# Designing a minibinder for a CT398-like coiled coil hairpin domain-containing protein

The target is a bacterial CT398-like coiled coil hairpin domain-containing protein.

Target sequence: MASTDLMRLWRLHQIDAGLIEVRQRAAQLNSGKAQQERLAELEAEAEKHPYRILHAEKTDLELANKTVEDKIKKFETQLYGGTVVNSREVANLEKEIESLKRQRDKGDERLVAILDQLPPLEASHKAISDKLEEGKRAVASARKAAVAMKGELETRYKTLSTERPEAAKIVPPALLGKYEGVRKARGTGMAMVVNRQTCGGCGTALPERIRESAEAGRTVACETCQRILYYTEGLV

Starting binder sequence: SSSSSDDDEELMDELIKALFAFDSNYYGGDEEKIAKYREAVEKAKGLDPDLIKFFEDEIEFAEKMLKEKKKKQ

Backbone model:
């Protein structure tokens, strides 16, 4: 049905349509930016969670109480070892030991209170940590998919770009010039006749004389959008 | 638009090649490479608004990450 020249032009059109598709798909690549932004929100939430602060206080109190306990043992050793025989020095040492024991007991009371608070906080902290891991996996997955898609698009772009000059070269210059003018004005230079009724480029109904000319394989354009019409009985 | 120049196609080809070469996961501070991609975007401005918008967003994100890396140093 289509002439050799129209079939050659249609191939050029298919290459140009493929290049448009590559650009459109490239503009919609998911580089993981949205996933990265979500992860940053979760990281900020986790930083504010009271579990880490309370757990740090617990660790500090355990260390402080160990220091106090070591001092108590040191002073008790001095008291029982007989190196201190002055009654005033004995009284001062006993008073110091009593003071340290009160300090230890106060720290122990706070430590018990912290230990009561930690289990429910640990559960909510784990929930946030699990969300963080999910977020990290979501970012990694999105970036991996984007890399694969970018490679596919690049290969397709190189193939089409290499083929285009050769496809254009075999189209008669006058026909190519008309095609290029419409392509630059409308985005595409050719359109398929759809359902034997309409221009596939602009959707306008085609007059019977235009439809019949396209069906006969003659070079004819849509009167509304100027795209060169292509007709085939089969699917393209 | 109304232009019949091959210059627009060359600029679009340059932009697409820059996009494929641009690694938005590379935050490590190749300021020269980012500047090159920004130049390609500016030269092709107006030819494909959706693609230009996407590339500008990716460059902005890469510049943000570069600043954060330098701040940490």
């Amino acid at each position: 049905m289509a002439s050799t020249d129209l079939m050659r032009l249609w191939r050029l059109h298919q290459i140009d349509a493929g290049l448009i598709e590559v650009r459109q798909r490239a503009a919609q690549l998911n580089s993981g930016k949205a996933q990265q932004e979500r992860l940053a929100e979760l990281e900020a939430e986790a930083e504010k969670h009271p579990y880490r602060i309370l757990h740090a206080e617990k660790t500090d109190l355990e260390l402080a109480n160990k220091t106090v306990e070591d001092k108590i043992k040191k002073f008790e050793t001095q008291l029982y070892g007989g190196t201190v025989v002055n009654s005033r020095e004995v009284a001062n040492l006993e008073k110091e030991i009593e003071s340290l024991k009160r300090q230890r007991d106060k720290g122990d009371e706070r430590l018990v209170a912290i230990l009561d608070q930690l289990p429910p906080l640990e559960a909510s902290h784990k929930a946030i940590s699990d969300k963080l891991e999910e977020g990290k996996r979501a970012v990694a997955s999105a970036r991996k998919a984007a890399v694969a898609m970018k490679g596919e698009l690049e290969t397709r772009y190189k193939t089409l770009s290499t083929e285009r000059p050769e496809a254009a070269k075999i189209v008669p210059p006058a026909l190519l010039g008309k095609y290029e003018g419409v392509r630059k004005a409308r985005g595409t230079g050719m359109a398929m006749v759809v359902n034997r009724q309409t221009c596939g480029g602009c959707g306008t109904a085609l007059p019977e004389r235009i439809r019949e000319s396209a069906e006969a394989g003659r070079t004819v354009a849509c009167e509304t959008c100027q795209r060169i019409l292509y007709y085939t009985e089969g699917l393209v | 638009s109304s232009s019949s120049s091959d210059d627009d196609e060359e600029l679009m080809d340059e932009l697409i090649k820059a996009l494929f070469a641009f690694d938005s996961n590379y935050y490590g501070g190749d300021e020269e490479k980012i500047a090159k991609y920004r130049e390609a975007v500016e030269k092709a401005k107006g030819l494909d608004p959706d693609l230009i918008k996407f590339f500008e967003d990716e460059i902005e994100f890469a510049e943000k990450m570069l600043k954060e890396k330098k701040k940490k140093q």

All structures and binding effects here are computed, not observed in experiments.

## The binder's first helix and nearby loops

Does F20D help or hurt?

Prediction: It hurts badly. The binder's F20 lies against the target's K150, L153, E154 and Y157, and with aspartate the complex cannot be modelled reliably. A short, charged side chain probably cannot replace the ring's broad nonpolar surface.

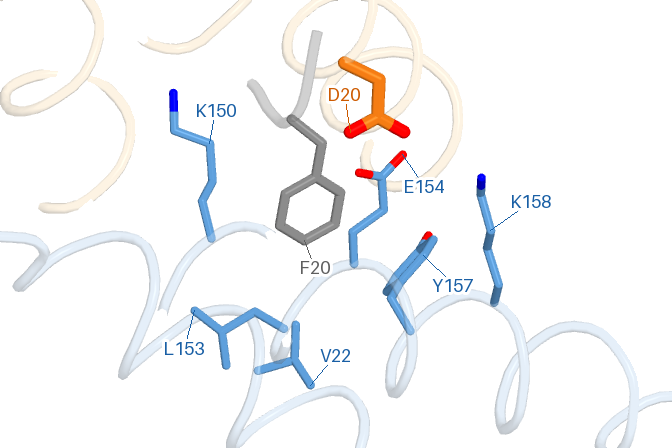
F20D overlaid on the earlier pose near target K150, L153, E154 and Y157, with the old side chain gray, the new orange and the target blue. The close-ups each come from a single predicted structure, whose polar contacts are dashed; the text follows the consensus of the predictions, so the two can differ.

Do E9N and D13Q leave binding intact?

Prediction: No, they impair it. The binder's E9 forms a salt bridge with target R183, and its D13 hydrogen-bonds to target Y157. The variant's placement is uncertain. Both changes remove a negative charge, and either could be responsible.

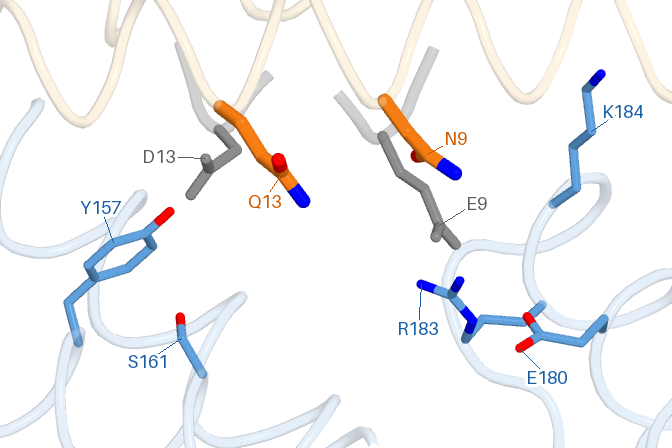
E9N and D13Q near target Y157, R183 and K184.

How does the S3T and F20L variant compare with the best design so far?

Prediction: It binds much more weakly, with no dependable arrangement. The binder's S3 has no lasting target contact, so suspicion falls on F20L, though it is not isolated. Leucine is nonpolar but lacks a flat ring.

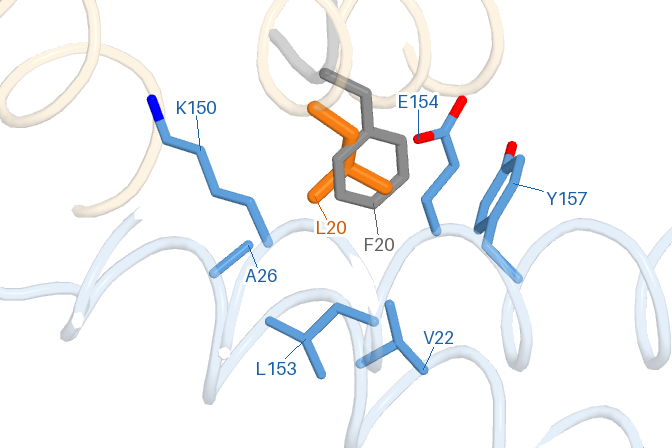
F20L near target K150, L153, E154 and Y157.

What would you anticipate from F20E with Y27L?

Prediction: A steep decline, leaving the binder's position unresolved. Glutamate brings negative charge to F20's site beside target E154, while leucine replaces the loop ring that rests on target R143. Both could contribute.

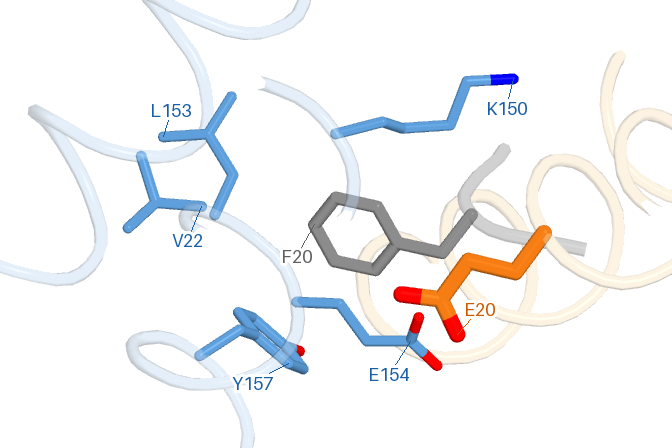
F20E overlaid on the earlier pose near target K150, E154 and Y157.

## The binder's first and third helices

Do L19D and F61M help or hurt?

Prediction: They hurt greatly, and no reliable complex emerges. The binder's L19 grazes target A26 and K150, while its F61 leans on target K33 and Q36. Adding charge at one site or losing the ring at the other might explain it.

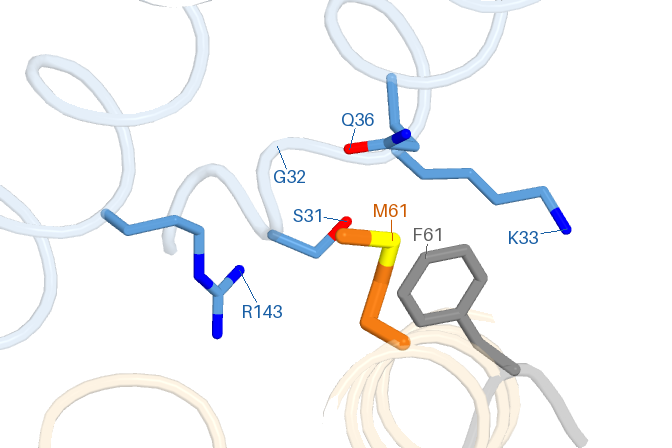
F61M near target K33, Q36 and R143.

Does L51F leave binding intact?

Prediction: No, it weakens it. The binder's L51 nestles against target R23, A26 and A27, and phenylalanine loses A26. New contacts elsewhere, including a salt bridge from binder E60 to target K33, do not compensate. The ring may be too bulky here.

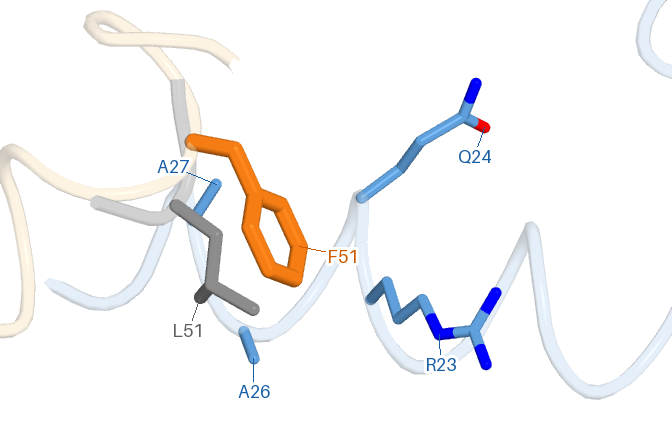
L51F near target R23, A26 and A27.

How does I16G compare with the best design so far?

Prediction: It binds far more weakly and cannot be placed with confidence. The binder's I16 touches target R23 and Y157. Glycine removes that side chain and may also loosen the first helix.

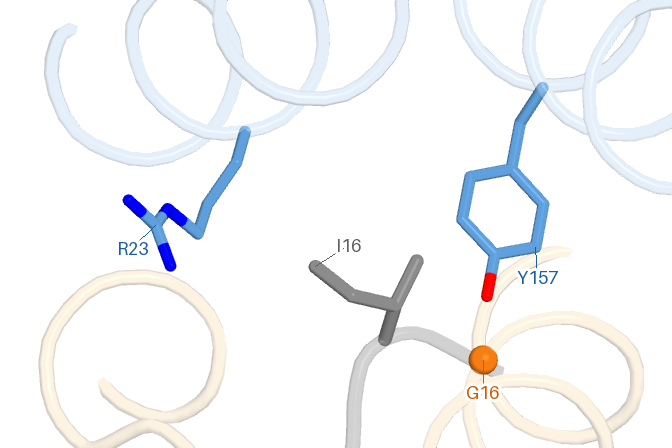
I16G near target R23 and Y157.

What would you expect from E58N?

Prediction: A large decline, with no trustworthy geometry. The binder's E58, in its third helix, hydrogen-bonds to S31 in a target loop. Asparagine can form hydrogen bonds too, but may lack the necessary reach or charge.

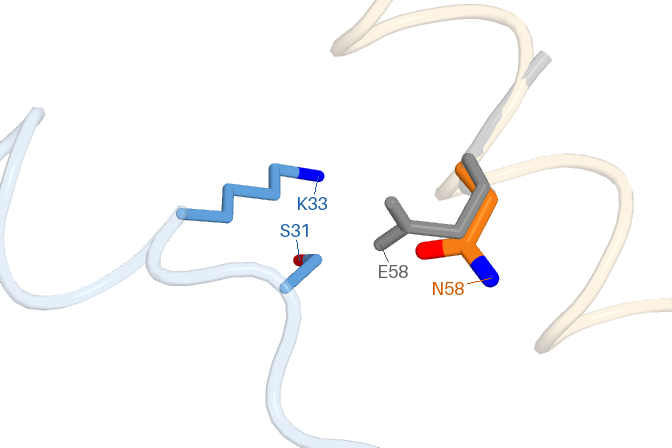
E58N near target S31 and K33.

Do I16A and F61Y help or hurt?

Prediction: They hurt, and the docking becomes uncertain. Alanine shrinks the side chain facing target R23 and Y157, while tyrosine adds a hydroxyl to the ring beside target K33 and Q36. Their effects cannot be separated.

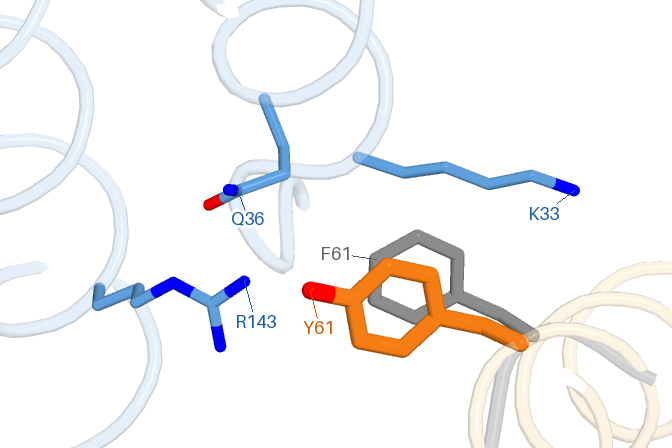
F61Y overlaid on the earlier pose near target K33, Q36 and R143.

Does D50I leave binding intact?

Prediction: No, it impairs it. The binder's D50 only brushes target A27, whereas isoleucine sits against it, and binder D57 and E60 gain salt bridges to target K33. These added contacts do not explain the decline.

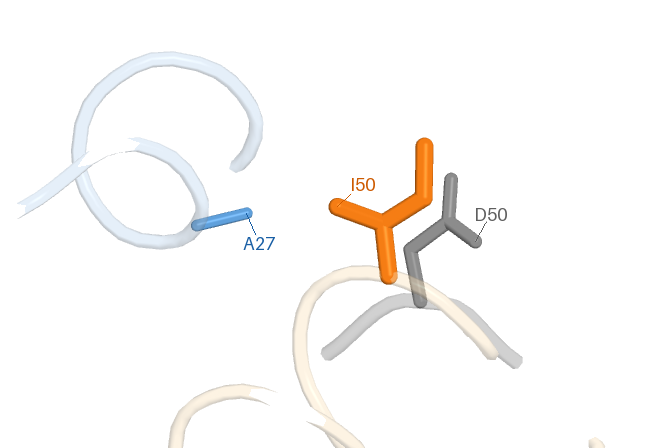
D50I near target A27.

How does the L19K and L51A variant compare with the best design so far?

Prediction: It binds much more weakly, without a settled position. Lysine adds positive charge near target K150, and alanine trims the leucine covering target R23, A26 and A27. Repulsion and lost packing are both plausible.

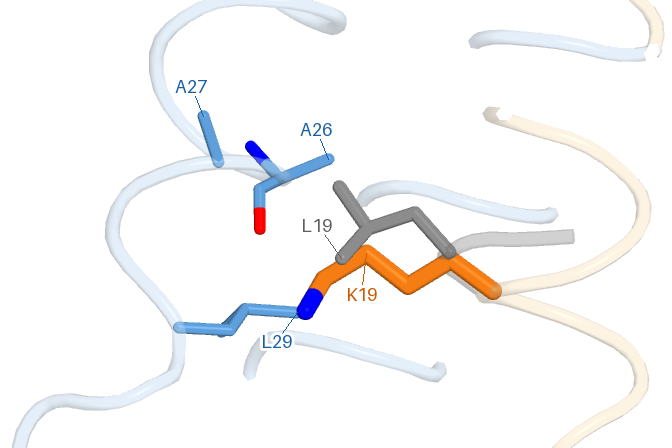
L19K near target A26, A27 and L29.

What would you anticipate from F20H with F61E?

Prediction: A sharp decline, with no reliable fit. Histidine offers a smaller, more polar ring to the target's L153 and Y157, and glutamate removes the ring beside its K33 and Q36. Any attraction to that lysine is apparently not enough to rescue the pair.

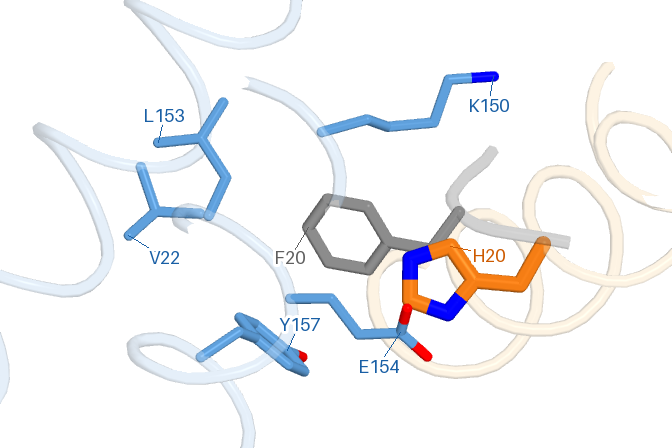
F20H overlaid on the earlier pose near target K150, L153, E154 and Y157.

## The binder face toward target R23 and K150

Does I16M help or hurt?

Prediction: It helps. Methionine keeps isoleucine's contacts with target R23 and Y157. Its longer, flexible side chain may fit between them better, consistent with the declines in designs that shrink this residue. I16M is carried forward into the best design so far.

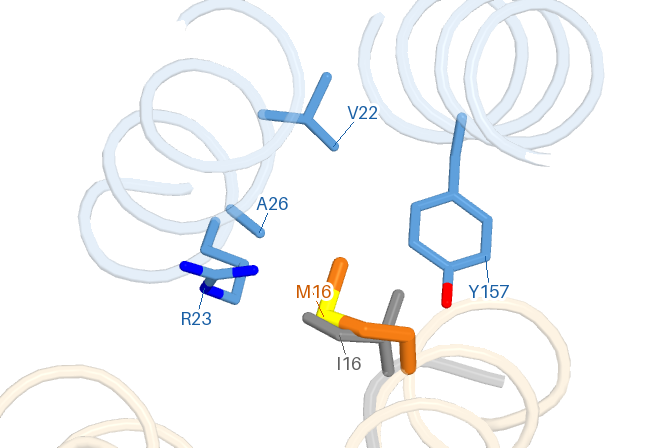
I16M near target V22, R23, A26 and Y157.

Do F22R and M65L leave binding intact?

Prediction: No, they weaken it. The backbone of binder F22 hydrogen-bonds to target K150, but arginine hardly meets that lysine, perhaps because like charges repel. Leucine also loses binder M65's light contact with target Q36, so the cause is unclear.

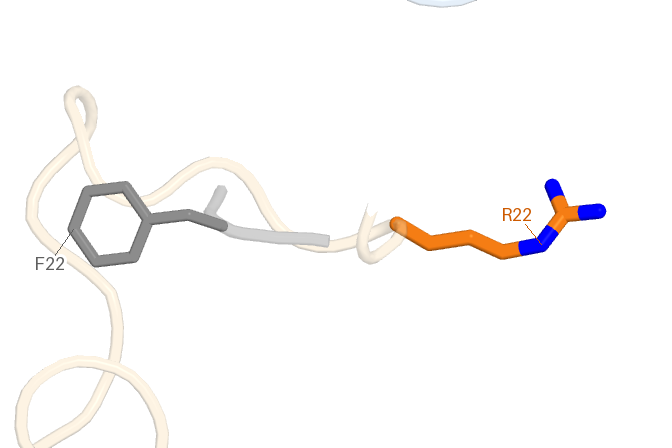
F22R, with the old binder overlaid on the new pose and no target residue close enough to draw.

How does L19E compare with the best design so far?

Prediction: It binds more weakly. With M16 present, the binder's L19 rests on target A26 and its backbone hydrogen-bonds to target K150. Glutamate trades these for a salt bridge to K150. Binder D48 also loses its salt bridge to target R23, and binder F54 its contact with target L29. Nonpolar packing seems worth more here than the new charge pair.

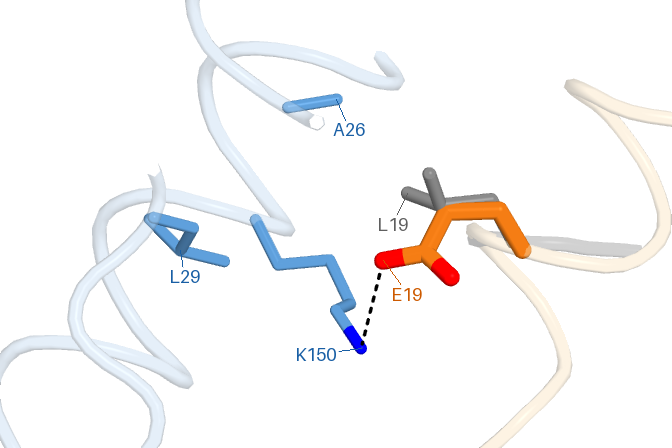
L19E near target A26, L29 and K150.

What would you expect from L19F with D23M?

Prediction: An improvement. The binder's F19 keeps target A26 and reaches target L29. Its D23 has no steady target partner, but M23 lies against target S31 and K150. A hydrogen bond to K150 now comes from binder S24, while the one from F22's backbone is lost. Broader nonpolar coverage probably helps, though neither change can be credited alone. Both join I16M in the best design so far.

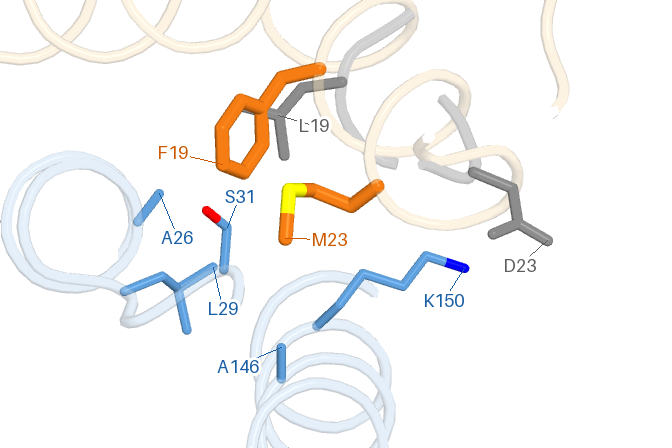
L19F and D23M near target A26, L29, S31 and K150.

Do F20A and Y27F help or hurt?

Prediction: They hurt severely, leaving the complex poorly defined. Alanine gives up the ring against target K150, L153, E154 and Y157. Binder Y27, now touching target Q36 and R143 and hydrogen-bonding to R143, loses its hydroxyl. Either loss could matter.

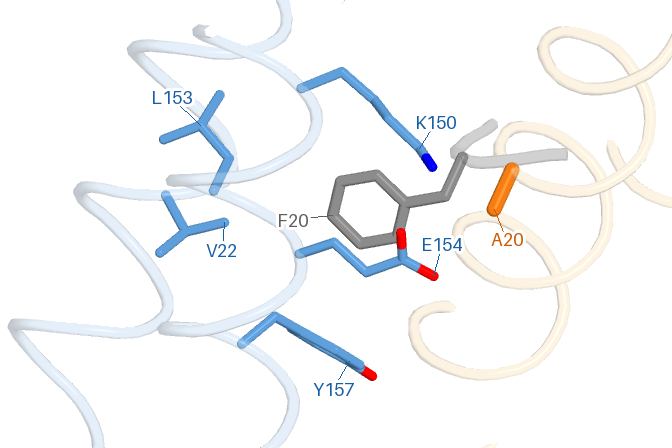
F20A overlaid on the earlier pose near target K150, L153, E154 and Y157.

## The binder's second helix

Does I34L leave binding intact?

Prediction: No, it impairs it greatly. Neither side chain makes steady target contact, yet the binder's D48, L51 and F54 lose interactions with the target's R23, A26 and L29, respectively. Altered packing within the binder may shift its third helix.

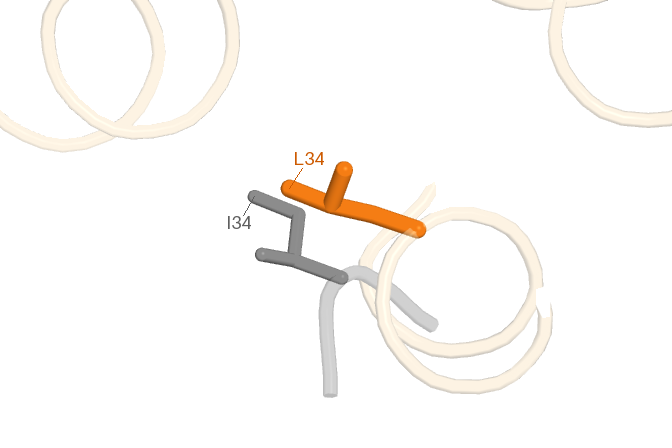
I34L, with no target residue close enough to draw.

## The whole interface

Which design is best overall?

It combines I16M, L19F and D23M. It is predicted to bind far better than the starting design, with a confidently modelled interface.

Final binder sequence: SSSSSDDDEELMDELMKAFFAFMSNYYGGDEEKIAKYREAVEKAKGLDPDLIKFFEDEIEFAEKMLKEKKKKQ

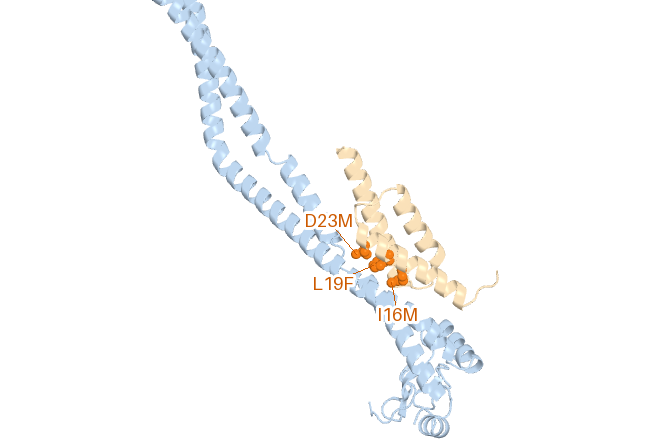
The final complex, with the target pale blue, the binder pale orange and the side chains changed by I16M, L19F and D23M as orange spheres.

What does this target want from a binder?

The predictions favor large nonpolar side chains along the binder's first helix. F20 covers target K150, L153, E154 and Y157, and every design replacing it fares much worse, though only F20D is tested alone. Methionine at binder position 16 suits target R23 and Y157, while F19 and M23 together extend coverage over target A26, L29, S31 and K150.

On the binder's third helix, the predictions favor leucine at 51 against target R23, A26 and A27, and glutamate at 58 for target S31. Evidence for keeping E9, D13, Y27 and F61 in the binder comes only from paired changes. Binder F54 against target L29 and binder D48's salt bridge to target R23 also belong to the modelled interface, but neither residue is varied.

The predictions argue against charge at binder positions 19 and 20, shrinking 16, a bulky ring at 51 and isoleucine at 50. They also favor keeping I34, where even a conservative change outside the interface is costly.